# Side-chain edits in a minibinder against a Nocardioides ABC transporter protein

Target, a putative ABC transport system ATP-binding protein from Nocardioides (possibly one domain of it): MVKTADAVVVQDLGKSFRRRDGETVVALDGVTLSAPAGAITAVTGPSGAGKTTLLQCLAGLEKPDSGTVRIAGDDVTAMRERELTRFRRERLGFVFQSLNLLPNISARENILLPLRLDGAAVEETRLAELAERLELSSRLGHRPGELSGDQQQRVAIARALLPMPDVLLADEPTSALDPTSRGAVLDLLDEWVREHGLSVVAATHDPEVEARAGRVHRLTAGRTAGAVAAERPLTTRATV

Starting design, a 71-residue helical minibinder: MSEERIKFLKYIIITLIDYLEKNGDTDTADEFRRLKREIEKDIKNEEEKKEKLEKLFEEVLKKFLKKIKKQ

In silico complex, binder last:
Amino acid sequence: MVKTADAVVVQDLGKSFRRRDGETVVALDGVTLSAPAGAITAVTGPSGAGKTTLLQCLAGLEKPDSGTVRIAGDDVTAMRERELTRFRRERLGFVFQSLNLLPNISARENILLPLRLDGAAVEETRLAELAERLELSSRLGHRPGELSGDQQQRVAIARALLPMPDVLLADEPTSALDPTSRGAVLDLLDEWVREHGLSVVAATHDPEVEARAGRVHRLTAGRTAGAVAAERPLTTRATV
Amino acid sequence: MSEERIKFLKYIIITLIDYLEKNGDTDTADEFRRLKREIEKDIKNEEEKKEKLEKLFEEVLKKFLKKIKKQ
């Protein structure tokens, strides 16, 4: 019967870019993959395999040349700009590879930004909980330049989670973290998957993320290769 | 400023324009529309122009955030 719906379904996704020397770079070449709802899905592969381009297409931050993206049943690639803007605001969280913290506002205001953009009330209790879990409580008044790379990454994660998205798209979410911080972040994500039904698609080569994933896709040169069809999200959550 | 950063700024700008239009603040929305047009221009290899655009964005955003906090 229907057991688990996919939170993300990507079909034949293609994307190319023109380099400054006029050469065309194929970043995605017919990518087909899916991510089950209520689980972590890891997208692995070498640097330059297209992982960042893939996530940006999923978020509607990059327009694919071809193919389709469905998130939570909605065809993101068919949305007009206004509809896509609302969809991102209401349903998606995003952790950028370069984090994209705004340097001249505090960590607190960076974390609140998605709520500010939506005109939503400040969720003080949730902000305090995320700050506590991510060990940021004493740093909320600091600007990003006053934070370590590890702390900046945790601020970006808090920003993405604060609105309670349905889907988190995370580009190398643990790359700047020491082992202790990595464990805390991954434990938080597992908890949000379990308790809030969060679905995560993480571009990563971190073995600990793979170990927690309910599904792993490998990208090489913009193509999927050998998806692991995991059917055990609960087993993945239990292994912290 | 990287291409990923430009995409992030465009995302913020588009989102704010939508919010501001719904709330009748067309003056502020027009400031962000101007920024959107500047970012959408083909700014190839002019790092100085990209930095200037980011600083302008931050100035407009700070004014907006200050305005929201007072409400």
């Amino acid at each position: 019967m229907v057991k688990t719906a996919d939170a993300v379904v990507v079909q034949d996704l293609g994307k190319s870019f023109r380099r400054r020397d006029g050469e065309t770079v194929v970043a995605l070449d017919g990518v087909t993959l899916s991510a089950p709802a209520g689980a972590i899905t890891a997208v692995t592969g070498p640097s330059g395999a297209g992982k960042t381009t893939l996530l940006q297409c999923l978020a509607g931050l990059e327009k694919p040349d071809s193919g389709t993206v469905r998130i939570a049943g909605d065809d993101v690639t068919a949305m007009r700009e206004r509809e896509l803007t609302r969809f991102r605001r209401e349903r998606l969280g995003f952790v950028f590879q370069s984090l994209n913290l705004l340097p001249n506002i505090s960590a607190r205001e960076n974390i609140l930004l998605p709520l500010r953009l939506d005109g939503a009330a400040v969720e003080e209790t949730r902000l305090a909980e995320l700050a506590e879990r991510l060990e940021l409580s004493s740093r909320l008044g600091h600007r990003p330049g006053e934070l370590s790379g590890d702390q900046q990454q945790r601020v970006a994660i808090a920003r993405a989670l604060l609105p309670m998205p349905d889907v988190l798209l995370a580009d190398e979410p643990t790359s700047a973290l020491d082992p202790t911080s990595r464990g805390a972040v991954l434990d938080l994500l597992d908890e949000w998957v379990r308790e809030h039904g969060l679905s995560v698609v993480a571009a990563t080569h971190d073995p600990e993320v793979e170990a927690r994933a309910g599904r792993v896709h490998r990208l090489t040169a913009g193509r999927t290769a050998g998806a692991v069809a995991a059917e055990r999200p609960l087993t993945t959550r239990a292994t912290v | 400023m990287s291409e990923e950063r430009i995409k992030f700024l465009k995302y913020i700008i588009i989102t704010l324009i939508d919010y501001l239009e719904k709330n009748g603040d067309t003056d502020t929305a027009d400031e962000f529309r101007r920024l959107k047009r500047e970012i959408e221009k083909d700014i190839k290899n002019e790092e100085e122009k990209k930095e200037k655009l980011e600083k302008l964005f931050e100035e407009v955003l700070k004014k907006f955030l200050k305005k929201i906090k007072k409400q």

The site combines a target loop carrying F96, Q97, S98, N100, L102 and I105 with helical residues that include the basic R82, R88 and R89 and the nonpolar L113 and L117. Binder helix 1 runs across this surface, while helix 3 lies near target I105.

All structures, and every gain, loss or tie in binding, are computed rather than measured. Each variant is compared with the parent sequence, meaning the best design up to that point.

## 1. E3L

Owing to E3L, the complex is predicted to weaken. Binder position 3, in helix 1, makes no stable contact with the target as either glutamate or leucine, so contacts do not explain the result. The parent sequence is kept.

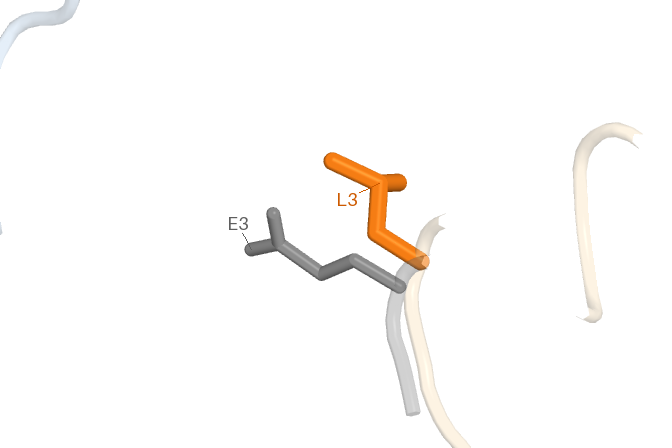
E3L, with the old side chain gray and the new one orange; target residues, blue in these close-ups, are too distant to be drawn here. Here and below, any dashes link polar atoms that lie close in one sampled model; the text counts only contacts that most of the models share.

## 2. E4A

The computed verdict on E4A is greatly reduced binding. Binder E4, in helix 1, rests against target F96 and hydrogen-bonds to the backbone of Q97 and S98 and to the S98 side chain, despite the nearby negative charge of D171. Alanine cannot make these side-chain bonds, and the variant has no reliable placement on the target. The carboxylate probably anchors this end of the helix, and E4 stays.

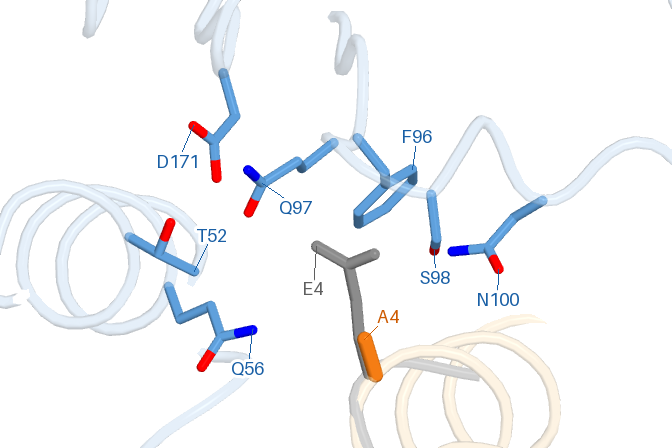
E4A with target F96, Q97, S98, N100 and D171.

## 3. Y11W

Given Y11W, the variant is expected to surpass the parent sequence in binding the target. Binder Y11, in helix 1, lies against target L61 and R88. Tryptophan keeps both and also reaches F94 and F96, suggesting that its larger ring fills this mostly nonpolar patch better. The gain comes even though helix 3 loses contacts with target P103 and N104. Y11W is carried forward.

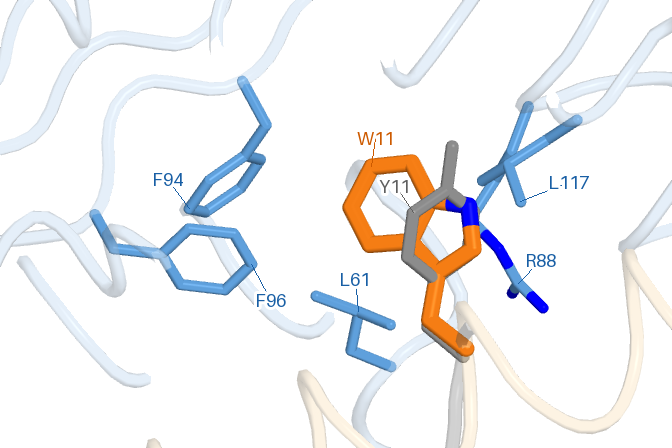
Y11W with target L61, R88, F94, F96 and L117.

## 4. E46F

In models of the complex, the E46F variant binds less favorably than the parent sequence. Neither residue at this helix 3 position engages the target. Elsewhere, binder K62 and L65 gain packing against target N104 and R116, respectively, while K62 nears the like-charged R143. These distant changes offer no clear explanation, and the edit is dropped.

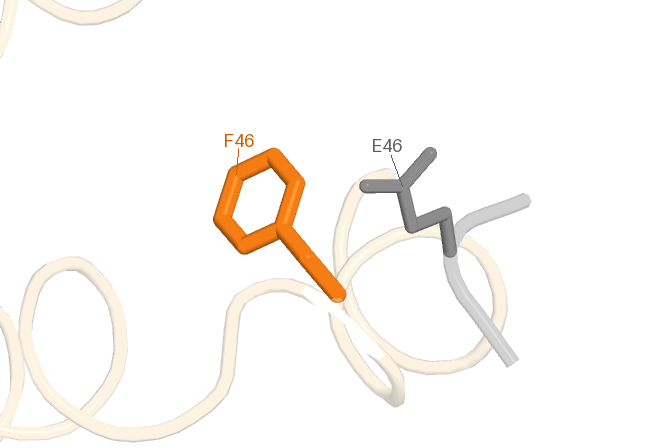
E46F, with no target residue near enough to be drawn.

## 5. F8R

F8R pushes predicted binding sharply downward. Binder F8, in helix 1, sits among target F96, N100, L102 and R159. With arginine, no dependable bound arrangement emerges. The likely cause is the loss of a ring that fits this pocket, perhaps compounded by placing a positive charge near R159. F8 is retained.

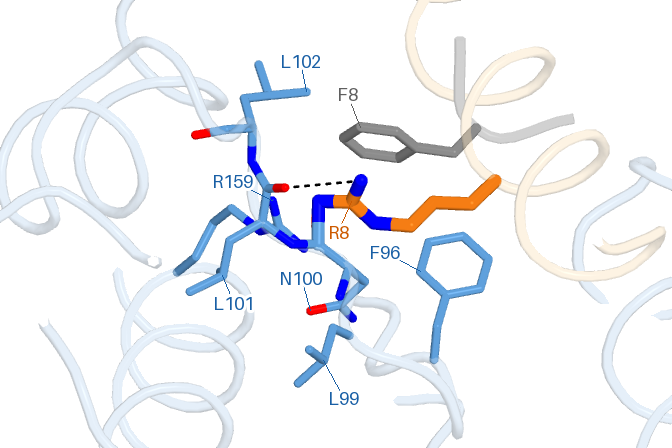
F8R with target F96, N100, L102 and R159.

## 6. L65K

With L65K, the modelled complex weakens. Binder L65, in helix 3, touches target I105. Lysine keeps that contact and adds a hydrogen bond to the N104 backbone, but the binder shifts. Helix 3 gains packing against target L113 and E109, while binder R5, F8 and W11 lose contacts with target L101, R159 and F94, respectively. The gains apparently fail to offset the disturbance to helix 1, and L65 stays.

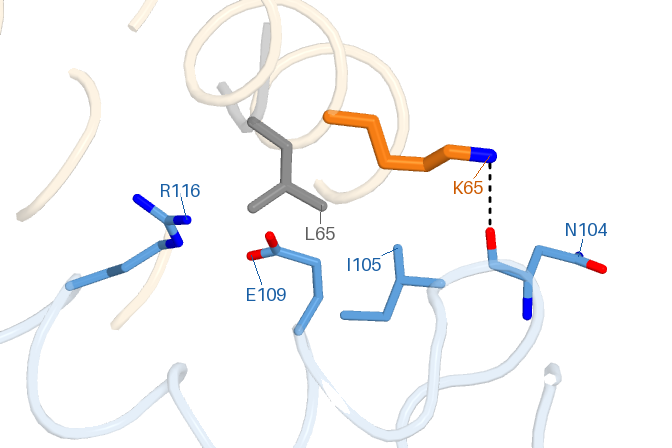
L65K with target N104, I105, E109 and R116.

## 7. I12Y

For I12Y, the prediction is much poorer binding. Binder I12, in helix 1, meets target L117, and tyrosine reaches both L117 and L113. Farther along the helix, however, binder D18 loses its salt bridge to target R89, and binder Y19 loses contact with target D118. The bulkier, hydroxyl-bearing side chain may keep the helix from seating properly. The edit is not adopted.

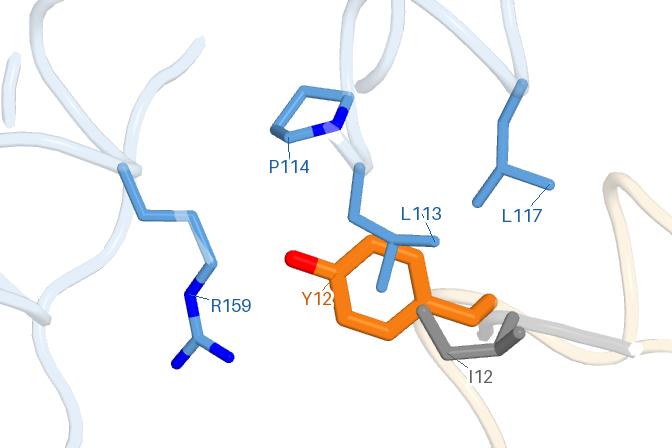
I12Y with target L113, P114, L117 and R159.

## 8. E4A

E4A, now in the W11 background, is expected to fall far short of the parent sequence. The edit again removes the binder's hydrogen bonds to target Q97 and S98, and again the complex cannot be modelled with confidence. The extra packing at position 11 does not appear to replace this polar anchor, so E4 remains.

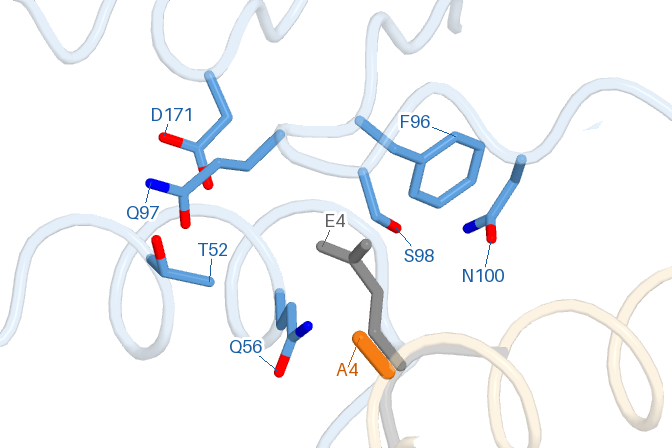
E4A with target Q56, F96, Q97, S98 and D171.

## 9. F57W

In the modelled complex, the F57W variant binds far less favorably than the parent sequence. Binder F57, in helix 3, only grazes target L102. Tryptophan presses against it, and binder F64 gains contact with target L117. However, binder R5 loses its hydrogen bonds to target N100 and the L101 backbone, and binder F8 parts from target R159. The larger ring may crowd helix 1 where it meets the target loop. F57 is kept.

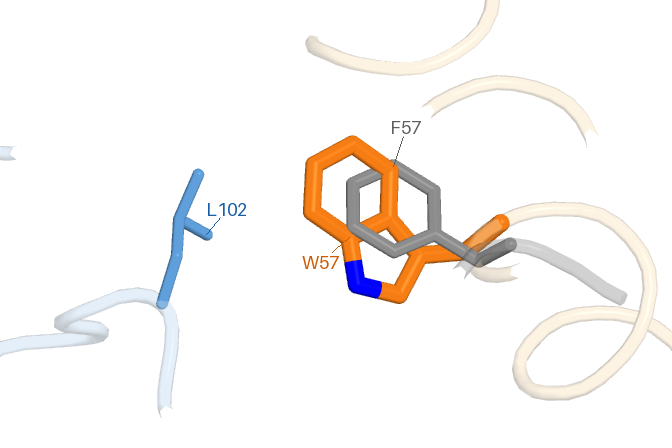
F57W with target L102.

## 10. I12K

I12K drives computed binding steeply downward. Lysine replaces the binder isoleucine that lies against target L117, and no trustworthy binding position is found. A charge is probably costly beside this leucine-rich surface. Together with I12Y, the result suggests that the position suits a compact, nonpolar side chain, and I12 stays.

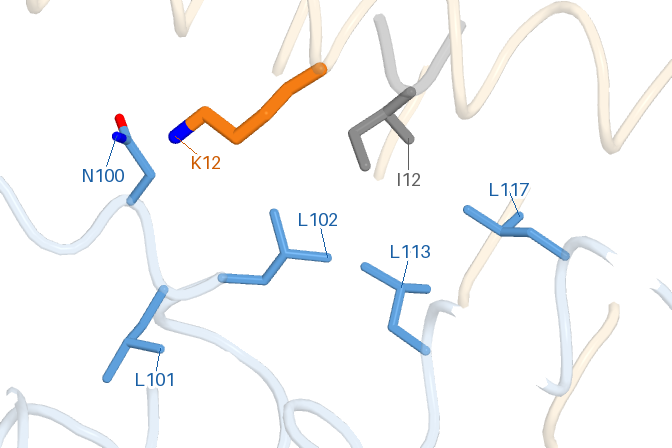
I12K with target L102, L113 and L117.

## 11. E4Y

Owing to E4Y, the complex is predicted to weaken greatly. As with alanine, the binder has no well-defined placement once the glutamate that bonds to target Q97 and S98 is gone. Poor results for both a small and a large uncharged residue point to the carboxylate as the feature that matters. The parent sequence stands.

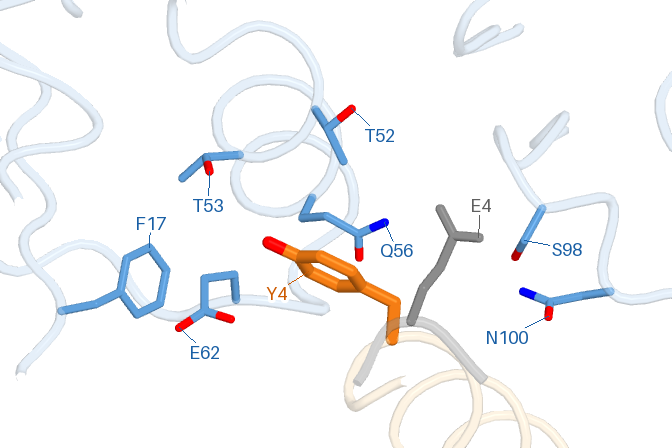
E4Y with target T52, T53, Q56, S98 and N100.

## 12. K22R

The computed verdict on K22R is improved binding. Binder K22, in helix 1, lies near the like-charged target R89. Arginine remains there but adds a hydrogen bond to the target L117 backbone, plausibly through the reach of its guanidinium group. Binder F64 also gains packing against target L113 and L117, while binder R5, F8 and I12 each give up contact, so the new bond may be only part of the cause. K22R joins the parent sequence.

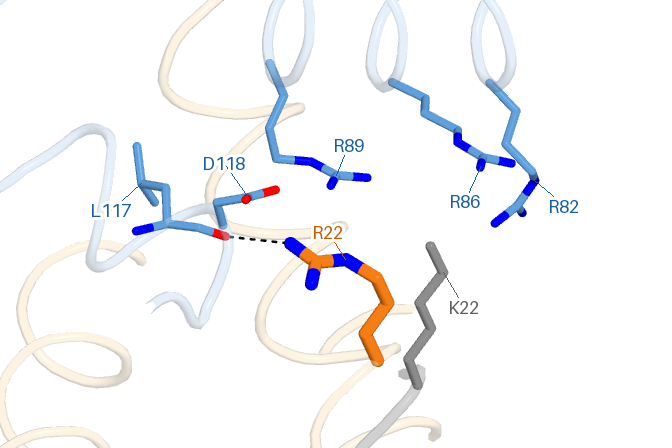
K22R with target R82, R86, R89, L117 and D118.

## 13. D18E

Given D18E, the variant is expected to bind less well than the parent sequence. Binder D18, in helix 1, touches target T85 and forms a salt bridge with R89. Glutamate keeps the bridge but loses T85, and binder Y19 and R22 both lose their contacts with target L117. Although binder R5, I12 and I14 gain contacts, the longer acid seems to unsettle this end of the helix. D18 is retained.

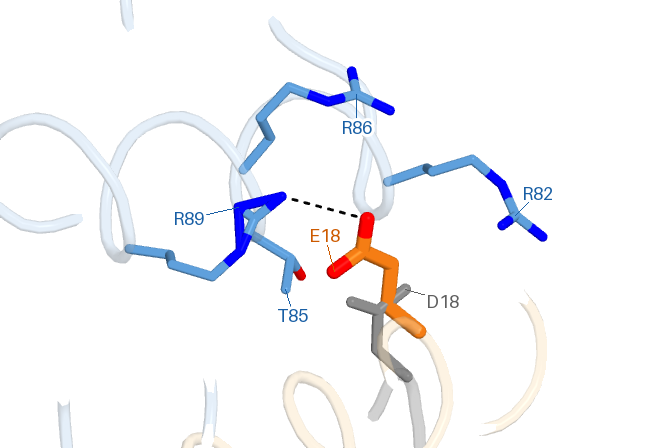
D18E with target R82, T85, R86 and R89.

## 14. E4D

In models of the complex, the E4D variant binds about as favorably as the parent sequence. Aspartate preserves the binder's hydrogen bonds to target Q97 and S98 and its contact with F96, and it is no longer close to the negatively charged D171. This supports the inference that the loop needs a carboxylate but tolerates either length. With no clear gain, E4 is kept.

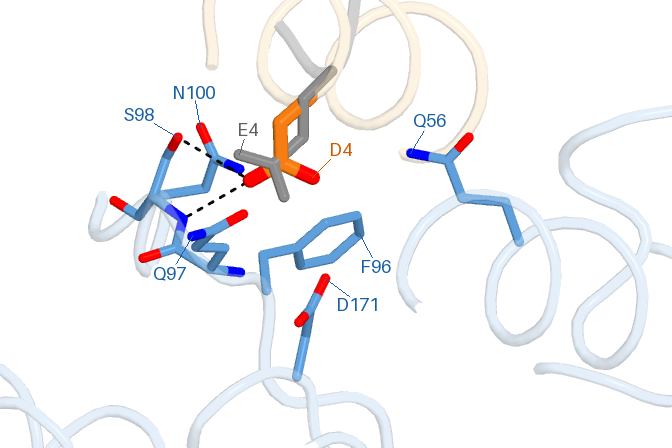
E4D with target F96, Q97, S98, N100 and D171.

## 15. F8L

F8L sends predicted binding far downward. Binder F8 lies against target F96, N100 and L102, and the leucine variant yields no convincing complex. Since leucine is nonpolar, charge alone cannot account for the poor results at this position. The size and flat face of the aromatic ring probably matter, and F8 remains.

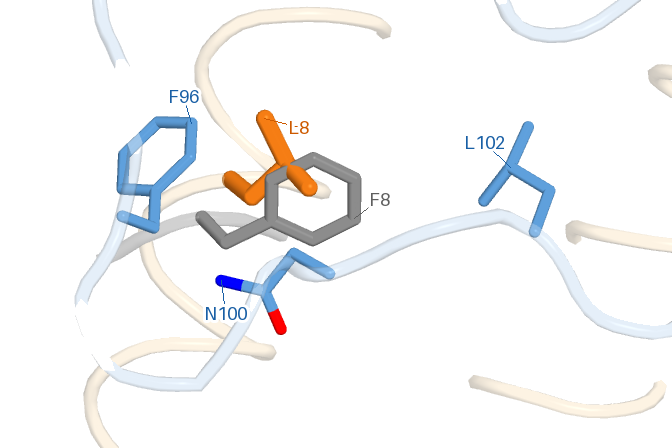
F8L with target F96, N100 and L102.

## 16. L61F

With L61F, the modelled complex strengthens. Binder L61, in helix 3, contacts target L102. Phenylalanine keeps that contact and extends to target I105, with no changes in contacts elsewhere. The ring appears to cover more of the loop's nonpolar surface without disturbing helix 1. L61F is carried forward.

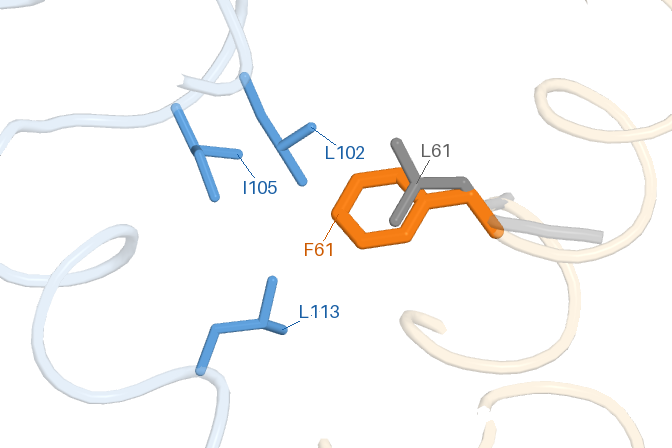
Binder L61F with target L102, I105 and L113.

## 17. E3L

For E3L, now alongside W11, R22 and F61, the prediction is greatly reduced binding. Binder position 3 still has no lasting target contact. Binder K7 trades packing against target L61 and E62 for a hydrogen bond to Q56, binder D18 loses target T85, and binder R5 and I12 gain contacts. These mixed changes do not readily explain so large a drop. The edit is dropped.

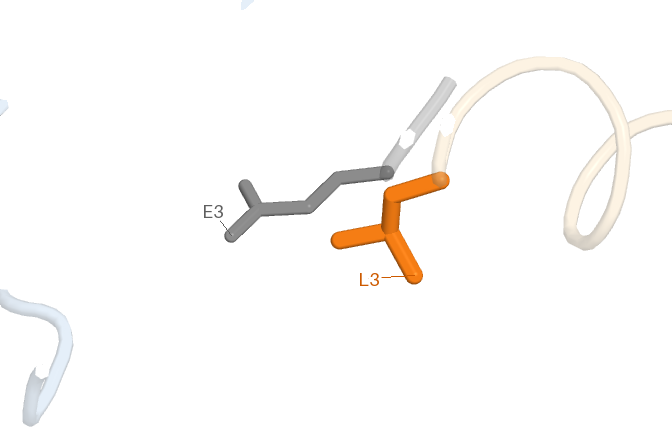
E3L, with no target residue within drawing range.

## 18. N45D

Given N45D, the variant is expected to roughly equal the parent sequence. Position 45 lies in a binder loop and makes no persistent target contact as either residue. Elsewhere, binder E4 gains packing against target S98, and binder E3 approaches the like-charged target E62, with little apparent net effect. The edit is not adopted.

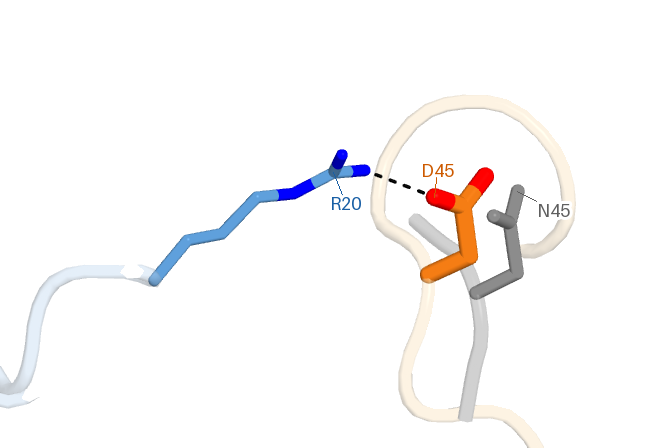
N45D with target R20.

## The final design and what the predictions favor

The best design is Y11W+K22R+L61F. It is predicted to bind far better than the starting design, and its interface is modelled with confidence.

Final sequence: MSEERIKFLKWIIITLIDYLERNGDTDTADEFRRLKREIEKDIKNEEEKKEKLEKLFEEVFKKFLKKIKKQ

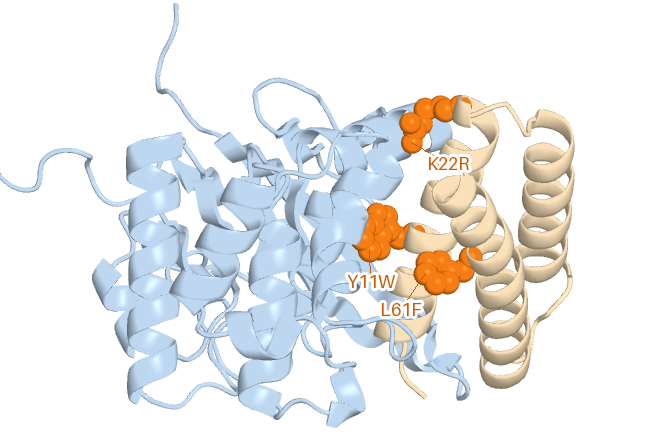
The final complex, with the target pale blue, the binder pale orange and the side chains that differ from the start shown as orange spheres.

The predictions favor an interface carried by binder helix 1. Position 4 needs a carboxylate, glutamate or aspartate, facing target Q97 and S98. Position 8 favors phenylalanine against target F96, N100 and L102, and position 11 favors tryptophan against target L61, R88 and F96. Position 12 does best with the compact, nonpolar isoleucine. At the far end, aspartate at 18 pairs with target R89, and arginine at 22 reaches the target L117 backbone. Helix 3 adds nonpolar support, with phenylalanine at 61 spanning target L102 and I105, and phenylalanine at 64, which no variant tests, lying against target L113, R116 and L117.

The predictions argue against removing the acid at binder position 4 or the ring at 8, placing lysine at 12 or 65, and enlarging the side chains at 12, 18 or 57. They also disfavor nonpolar replacements for the glutamates at 3 and 46, which make no steady target contact. Added contacts appear most useful when the rest of helix 1 stays seated on the target.